Designing a minibinder against a bacterial antibiotic biosynthesis monooxygenase

Target, antibiotic biosynthesis monooxygenase: MIYGVVSVRVKAGKLREFLELFKSNAITVRQEKGCIQYIPVVDIDVSLPIQALDKNVVTILETWESLAALRDHFATPHMAAYFKKEKDLIEGVSLKMLQEA

Starting binder: SKQEHLAVIDRLLEQVGEQPKLSSVDKMQGVLLLYGAKKQVKEDNVTAEAIDGALEYAEENKGSLEGEVYDTIVNLFEELRNQ

The predicted pose of the binder on its target:
């Protein structure tokens, strides 16, 4: 199991357009061999004093069966095509690829 | 050769990730293009779309890519085009 936490900083005023684009591509991504989870989530305020909140960040929660499945995902034509559109809507991206400890 | 091209792509993946003038967004675009090209080279199925995409990426980012990295991208994908 490979877990991904991808933080996407979306440009001001572009959140709705980003989510529409992301969700359209996610239909294809979830059909990829070895994709277990691929879901966009946003911060929710639960009123904890130590909670960090960032309303302009969409977090992508990913789960892949194997490293091979994740590498195949990065190599797909639909991810390259998607990202060419996505890059105009975002200011930054960071990836954490994780395994169970 | 295929092995040489794959080695160049692996080197480019590392170099693109380390380019100080590329944004995280431009680094990610480069990484996706290079991973796609790597798979196509392995499968002997390099498409015109992959080549054109990589050459366009290099041109768009010429000012942010170190000259050696820029030249390596252009030389690799021109070689792949001429196969």
């Amino acid at each position: 199991m490979i877990y991904g936490v991808v933080s996407v900083r979306v440009k001001a005023g572009k959140l709705r357009e980003f989510l529409e684009l992301f969700k359209s591509n996610a239909i294809t991504v979830r059909q990829e061999k070895g994709c277990i989870q691929y879901i966009p989530v946003v911060d929710i305020d639960v009123s904890l004093p130590i909670q960090a909140l960032d309303k302009n960040v969409v977090t992508i929660l990913e789960t892949w069966e194997s490293l091979a499945a994740l590498r195949d995902h990065f190599a797909t034509p639909h991810m390259a095509a998607y990202f060419k559109k996505e890059k105009d809507l975002i200011e930054g991206v960071s990836l954490k690829m994780l395994q169970e400890a | 050769s295929k092995q040489e091209h794959l080695a160049v792509i692996d080197r480019l993946l590392e170099q693109v990730g380390e380019q100080p003038k590329l944004s995280s967004v431009d680094k990610m675009q480069g990484v996706l293009l290079l991973y796609g090209a790597k798979k196509q080279v392995k499968e002997d199925n390099v498409t015109a779309e992959a080549i054109d995409g990589a050459l366009e990426y290099a041109e768009e980012n010429k000012g942010s890519l170190e000259g050696e990295v820029y030249d390596t991208i252009v030389n690799l994908f021109e070689e792949l085009r001429n196969q």

All structures and effects described here come from computation rather than from laboratory measurement.

1. Problem: What does S24T, in the binder's second helix, do to the starting design? Solution: Predicted binding is much weaker, so the starting design remains the current lead. Serine rests against target V93 and hydrogen bonds to its backbone, and threonine does both as well. The contacts therefore do not explain the loss, though the site may have little room for an extra methyl group.

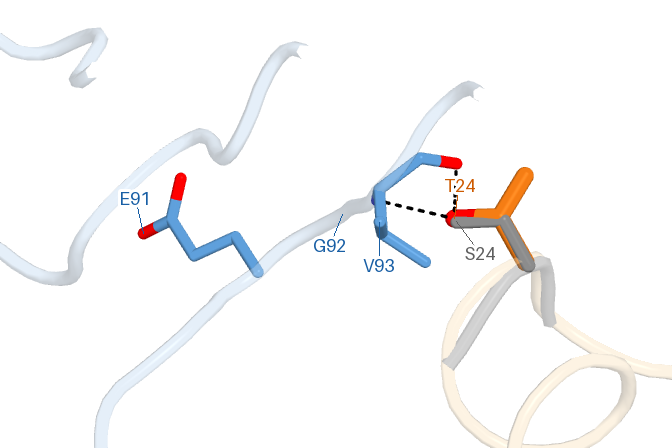
S24T beside target E91, G92 and V93, with the old side chain in gray, the new one in orange and target residues in blue. Throughout, dashed lines are the polar contacts of just the one model drawn; the text goes by what most predictions agree on, which may be fewer bonds.

2. Problem: How does Y35M, farther along the same helix, compare with the current lead? Solution: It strengthens predicted binding and becomes the current lead. Tyrosine lies against target F74 and A75, whereas methionine keeps only F74. No new contact accounts for the gain, but a slim, flexible side chain may fit this helical surface more easily than a rigid ring.

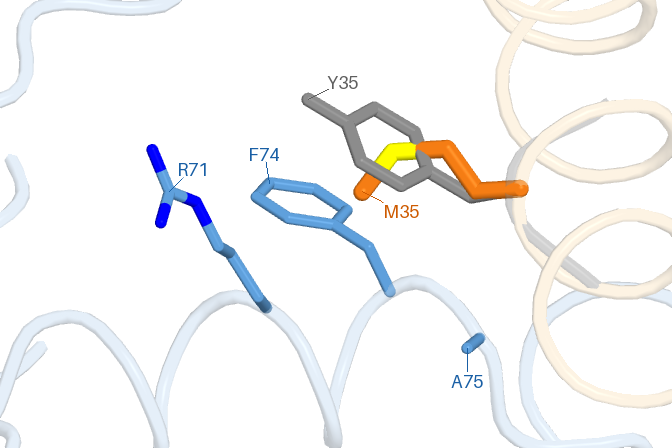
Y35M with target R71, F74 and A75.

3. Problem: What follows when M28F puts an aromatic ring in the second helix? Solution: Predicted binding is essentially unchanged, and M28 stays. Both side chains meet target F74, F83, V93 and L95, which suggests that this hydrophobic patch accepts either large nonpolar residue.

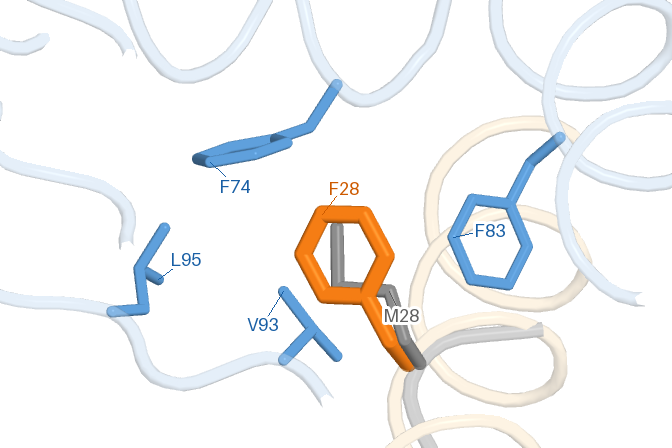
M28F among target F74, F83, V93 and L95.

4. Problem: How does M28F+E56R+E60D, which also alters the third helix, fare? Solution: Predicted binding is far weaker, and the variant is dropped. In the current lead, binder E56 and E60 form salt bridges with target K84 and K87, respectively. The variant cannot be placed reliably, so its contacts are unknown. Since M28F alone is neutral, suspicion falls on the reversed charge at 56, the shortened acid at 60, or the combination.

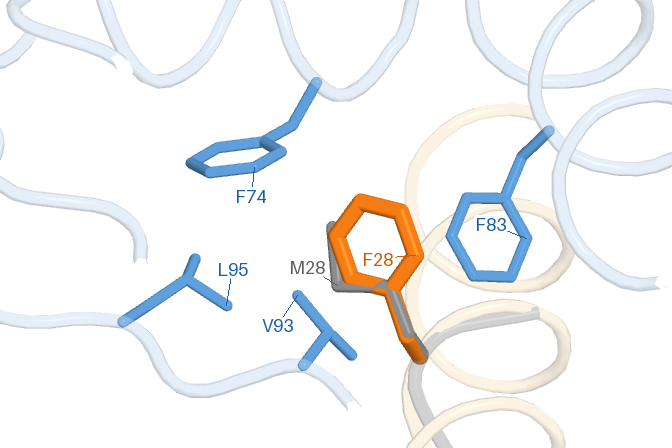
M28F with target F74, F83, V93 and L95, the variant overlaid on the earlier design's pose.

5. Problem: What is the effect of E60K by itself? Solution: The variant is predicted to bind much more weakly and is not kept. Binder E60 pairs with target K87, and with lysine in its place no dependable binding arrangement emerges. A likely reason is that two positive side chains now repel where opposite charges attracted.

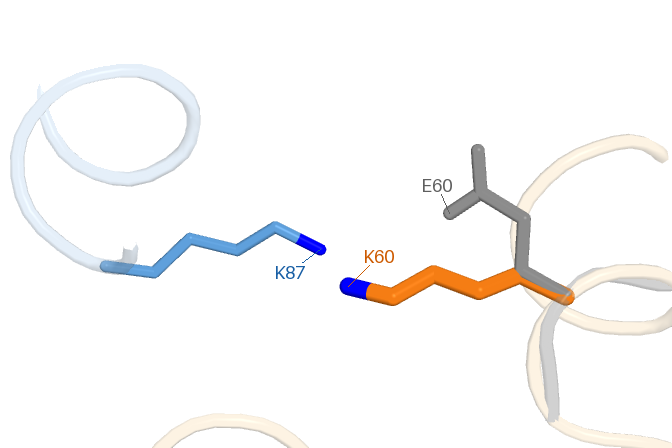
E60K near target K87, superimposed on the earlier design's pose.

6. Problem: How does the current lead respond to L32V in the middle of the second helix? Solution: Predicted binding weakens sharply, so leucine stays. Leucine contacts target F74, M79 and F83; valine keeps these and adds A80, while binder D26 gains a salt bridge to target K87. However, binder V25 loses target F83, and binder M28 loses target F74 and V93. The shorter, beta-branched side chain may shift the helix at the expense of its neighbours' packing.

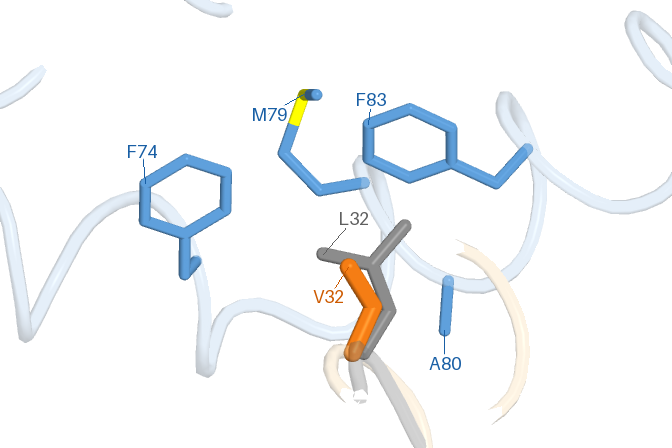
L32V with target F74, M79, A80 and F83.

7. Problem: What does E56R do on its own? Solution: It makes predicted binding much weaker and is discarded. Glutamate forms a salt bridge with target K84, while the arginine variant has no trustworthy placement. Repulsion from that lysine is a plausible cause, and this replacement could be enough to explain variant 4.

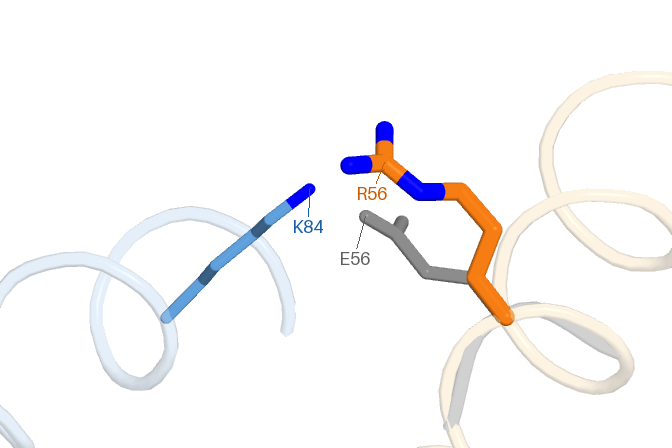
E56R near target K84, laid over the earlier design's pose.

8. Problem: How does E60R compare with the current lead? Solution: Predicted binding is again far weaker, and E60 is retained. The glutamate that pairs with target K87 is gone, and the modelled complex is too uncertain to interpret. Arginine and lysine behave alike here, pointing to their shared positive charge as the probable cause.

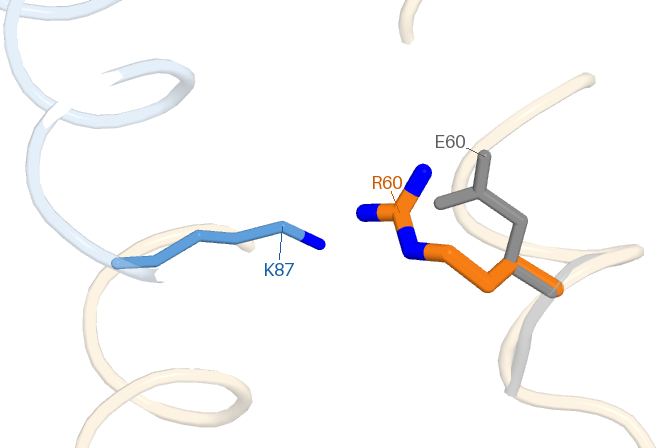
E60R and target K87, shown in the earlier design's pose.

9. Problem: What happens when G36W exchanges the smallest residue for the largest? Solution: Predicted binding is stronger, and this variant becomes the current lead. Glycine, in the second helix, only grazes target A75. Tryptophan spreads across target A75, P77 and A80, and binder M35 also picks up A75. The broad ring probably covers small nonpolar residues that glycine leaves exposed, and replacing glycine may also steady the helix.

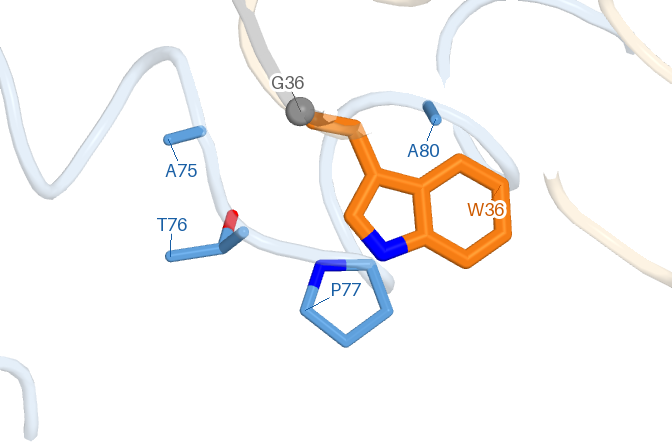
G36W with target A75, T76, P77 and A80.

10. Problem: What does S24Y do to the new current lead? Solution: It greatly weakens predicted binding, so serine stays. Serine hydrogen bonds to the backbone of target V93, whereas the tyrosine variant finds no convincing position on the target. Together with S24T, this suggests that a hydroxyl is not enough and that the side chain beside this strand must also be small.

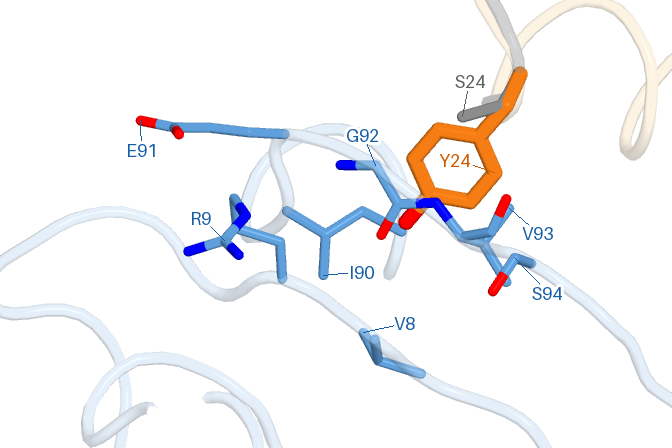
S24Y overlaid on the earlier design's pose, with target V8, R9 and I90 through S94.

11. Problem: How does L32Y affect the design? Solution: Predicted binding holds about level, and the current lead is unchanged. In this background leucine touches target F74 and F83. Tyrosine keeps both and adds M79, while binder V25 reaches target E91. The position apparently tolerates a larger side chain better than the shorter valine, although added contacts need not bring a gain.

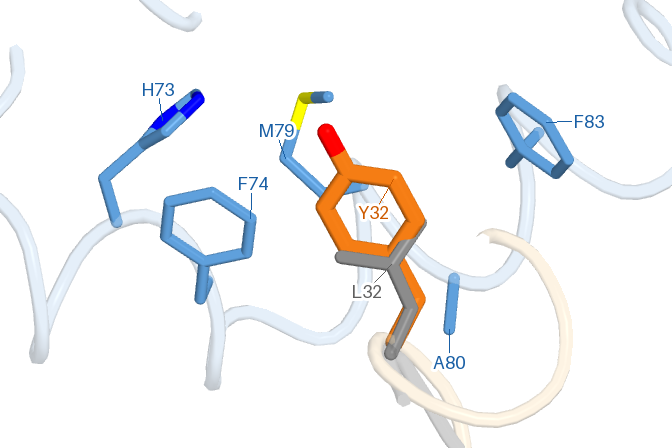
L32Y among target H73, F74, M79, A80 and F83.

12. Problem: What results from Q29Y+L32Y+G53D? Solution: The variant has stronger predicted binding, and all three replacements enter the current lead. Binder Y29 gives up glutamine's hydrogen bond to target K87 but keeps the packing against F83 and K87 and adds K84. Binder Y32 again adds target M79. In the third helix, D53 forms a salt bridge with target K84, where glycine had no steady contact. Elsewhere, binder V25 gains target E91 and binder V31 gains target F74, while binder W36 loses target A75 and binder E60 loses its bridge to target K87. Because L32Y alone is neutral, the gain probably involves Y29 or D53, but their shares cannot be separated.

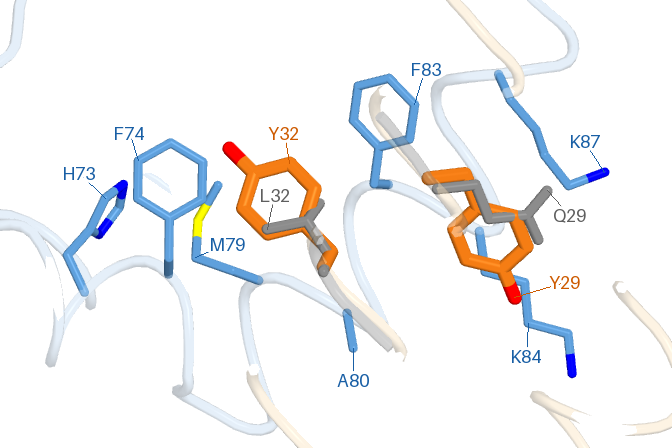
L32Y and Q29Y with target F74, M79, F83, K84 and K87.

13. Problem: What is the outcome of M35W? Solution: Much weaker binding is predicted, and methionine is kept. Methionine now lies against target R71, F74 and A75, while tryptophan misses A75. Binder V25 also loses target F83, and binder V31 loses target F74. As methionine outperforms tyrosine here too, a bulky ring may keep the helix from seating well.

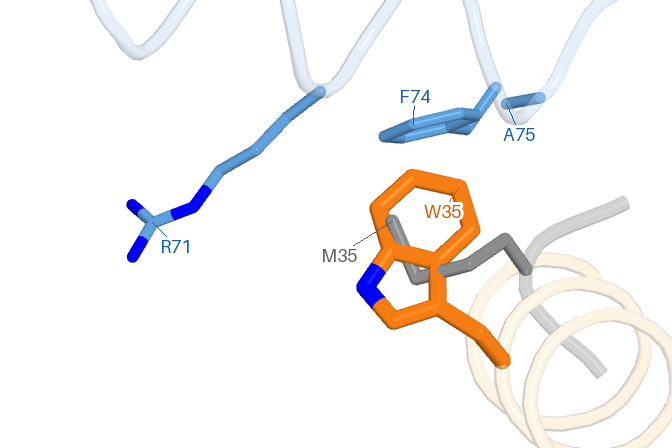
M35W beside target R71, F74 and A75.

14. Problem: How does M28S+Y32Q+W36V, along one face of the second helix, fare? Solution: Predicted binding is far weaker, leaving the current lead in place. Binder M28 contacts target F83, V93 and L95, but serine only brushes V93. Glutamine at 32 keeps target F83 and trades F74 and M79 for A80. Valine at 36 meets target A75 instead of P77 and A80. Binder V25, V31 and M35 also lose target F83, F74 and R71, respectively. Reduced hydrophobic coverage is the likely cause, though no single replacement can be blamed.

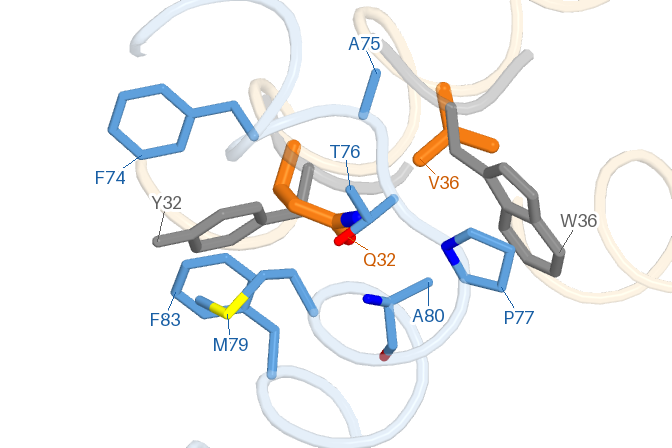
Y32Q and W36V with target F74, A75, P77, M79, A80 and F83.

15. Problem: What does Y32L+M35Y+W36P do? Solution: It weakens predicted binding and is set aside. Leucine at 32 loses target M79, tyrosine at 35 loses target R71, and proline at 36 touches target A75 in place of P77 and A80. Binder V31 leaves target F74, and binder E56 loses its salt bridge to target K84. Removing the previously favorable M35 and W36 probably matters, and proline can distort a helix, but these effects are not isolated.

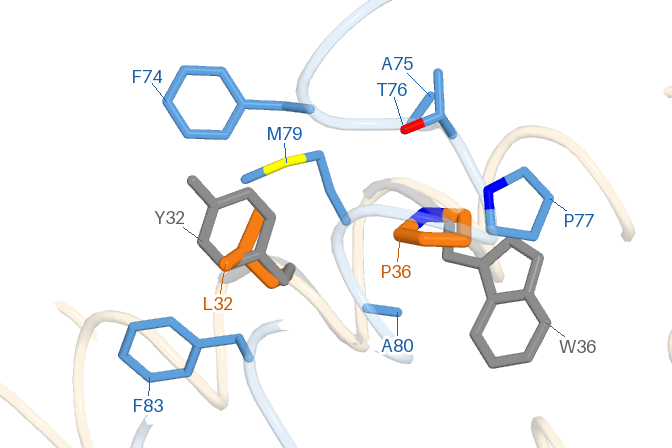
Y32L and W36P with target F74, A75, P77, M79, A80 and F83.

16. Problem: What follows when V25E places a charge early in the second helix? Solution: Predicted binding is about the same, so valine stays. Valine contacts target F83, K87, I90, E91 and G92; glutamate retains K87, I90 and E91. Binder V31 loses target F74, and binder M35 loses target R71 and A75. The contacts do not explain why these losses cost so little, though an acid near target K87 might compensate.

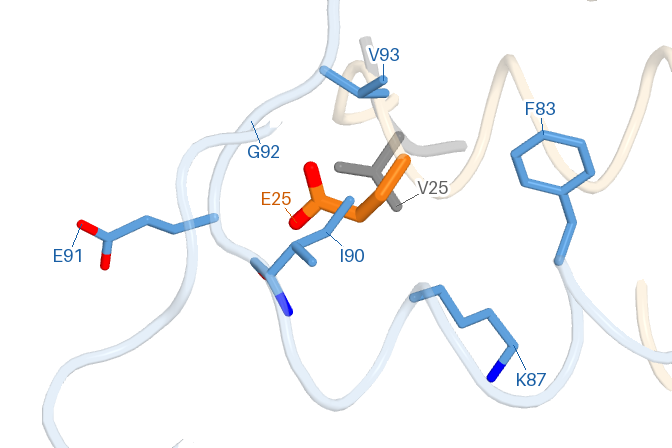
V25E with target F83, K87 and I90 through V93.

The best design is variant 12, which carries Q29Y+L32Y+Y35M+G36W+G53D relative to the start. Its predicted binding is much stronger than the starting design's, and its interface is modelled with confidence.

Final binder: SKQEHLAVIDRLLEQVGEQPKLSSVDKMYGVYLLMWAKKQVKEDNVTAEAIDDALEYAEENKGSLEGEVYDTIVNLFEELRNQ

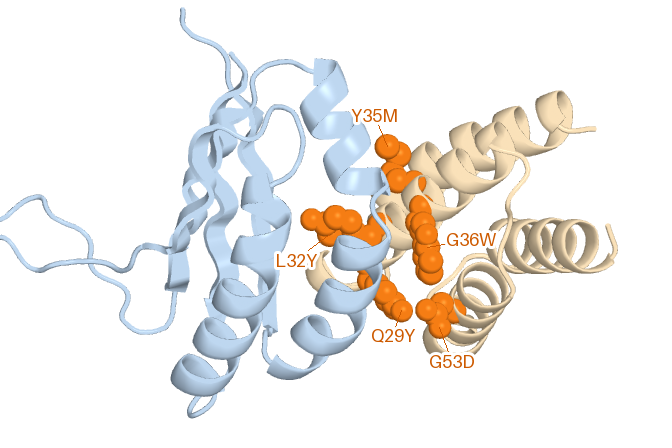
The final complex, with the target in pale blue, the binder in pale orange and side chains that differ from the start as orange spheres.

The predictions favor a binder whose second helix covers the nonpolar surface around target F74 and F83. On that helix they favor methionine or phenylalanine at 28, leucine or tyrosine at 32, flexible methionine at 35, and tryptophan at 36 to reach target P77 and A80. Serine is preferred at binder position 24, where it hydrogen bonds to the backbone of target V93, while binder position 25 accepts valine or glutamate. On the third helix, acidic residues suit target K84 and K87. Binder D53 and E56 both pair with K84 in the final design, although D53 and the second helix's Y29 are supported only together with Y32.

The predictions argue against positive charge at binder positions 56 and 60, larger residues at 24, valine at 32, aromatic rings at 35, and shrinking 28, 32 and 36 together.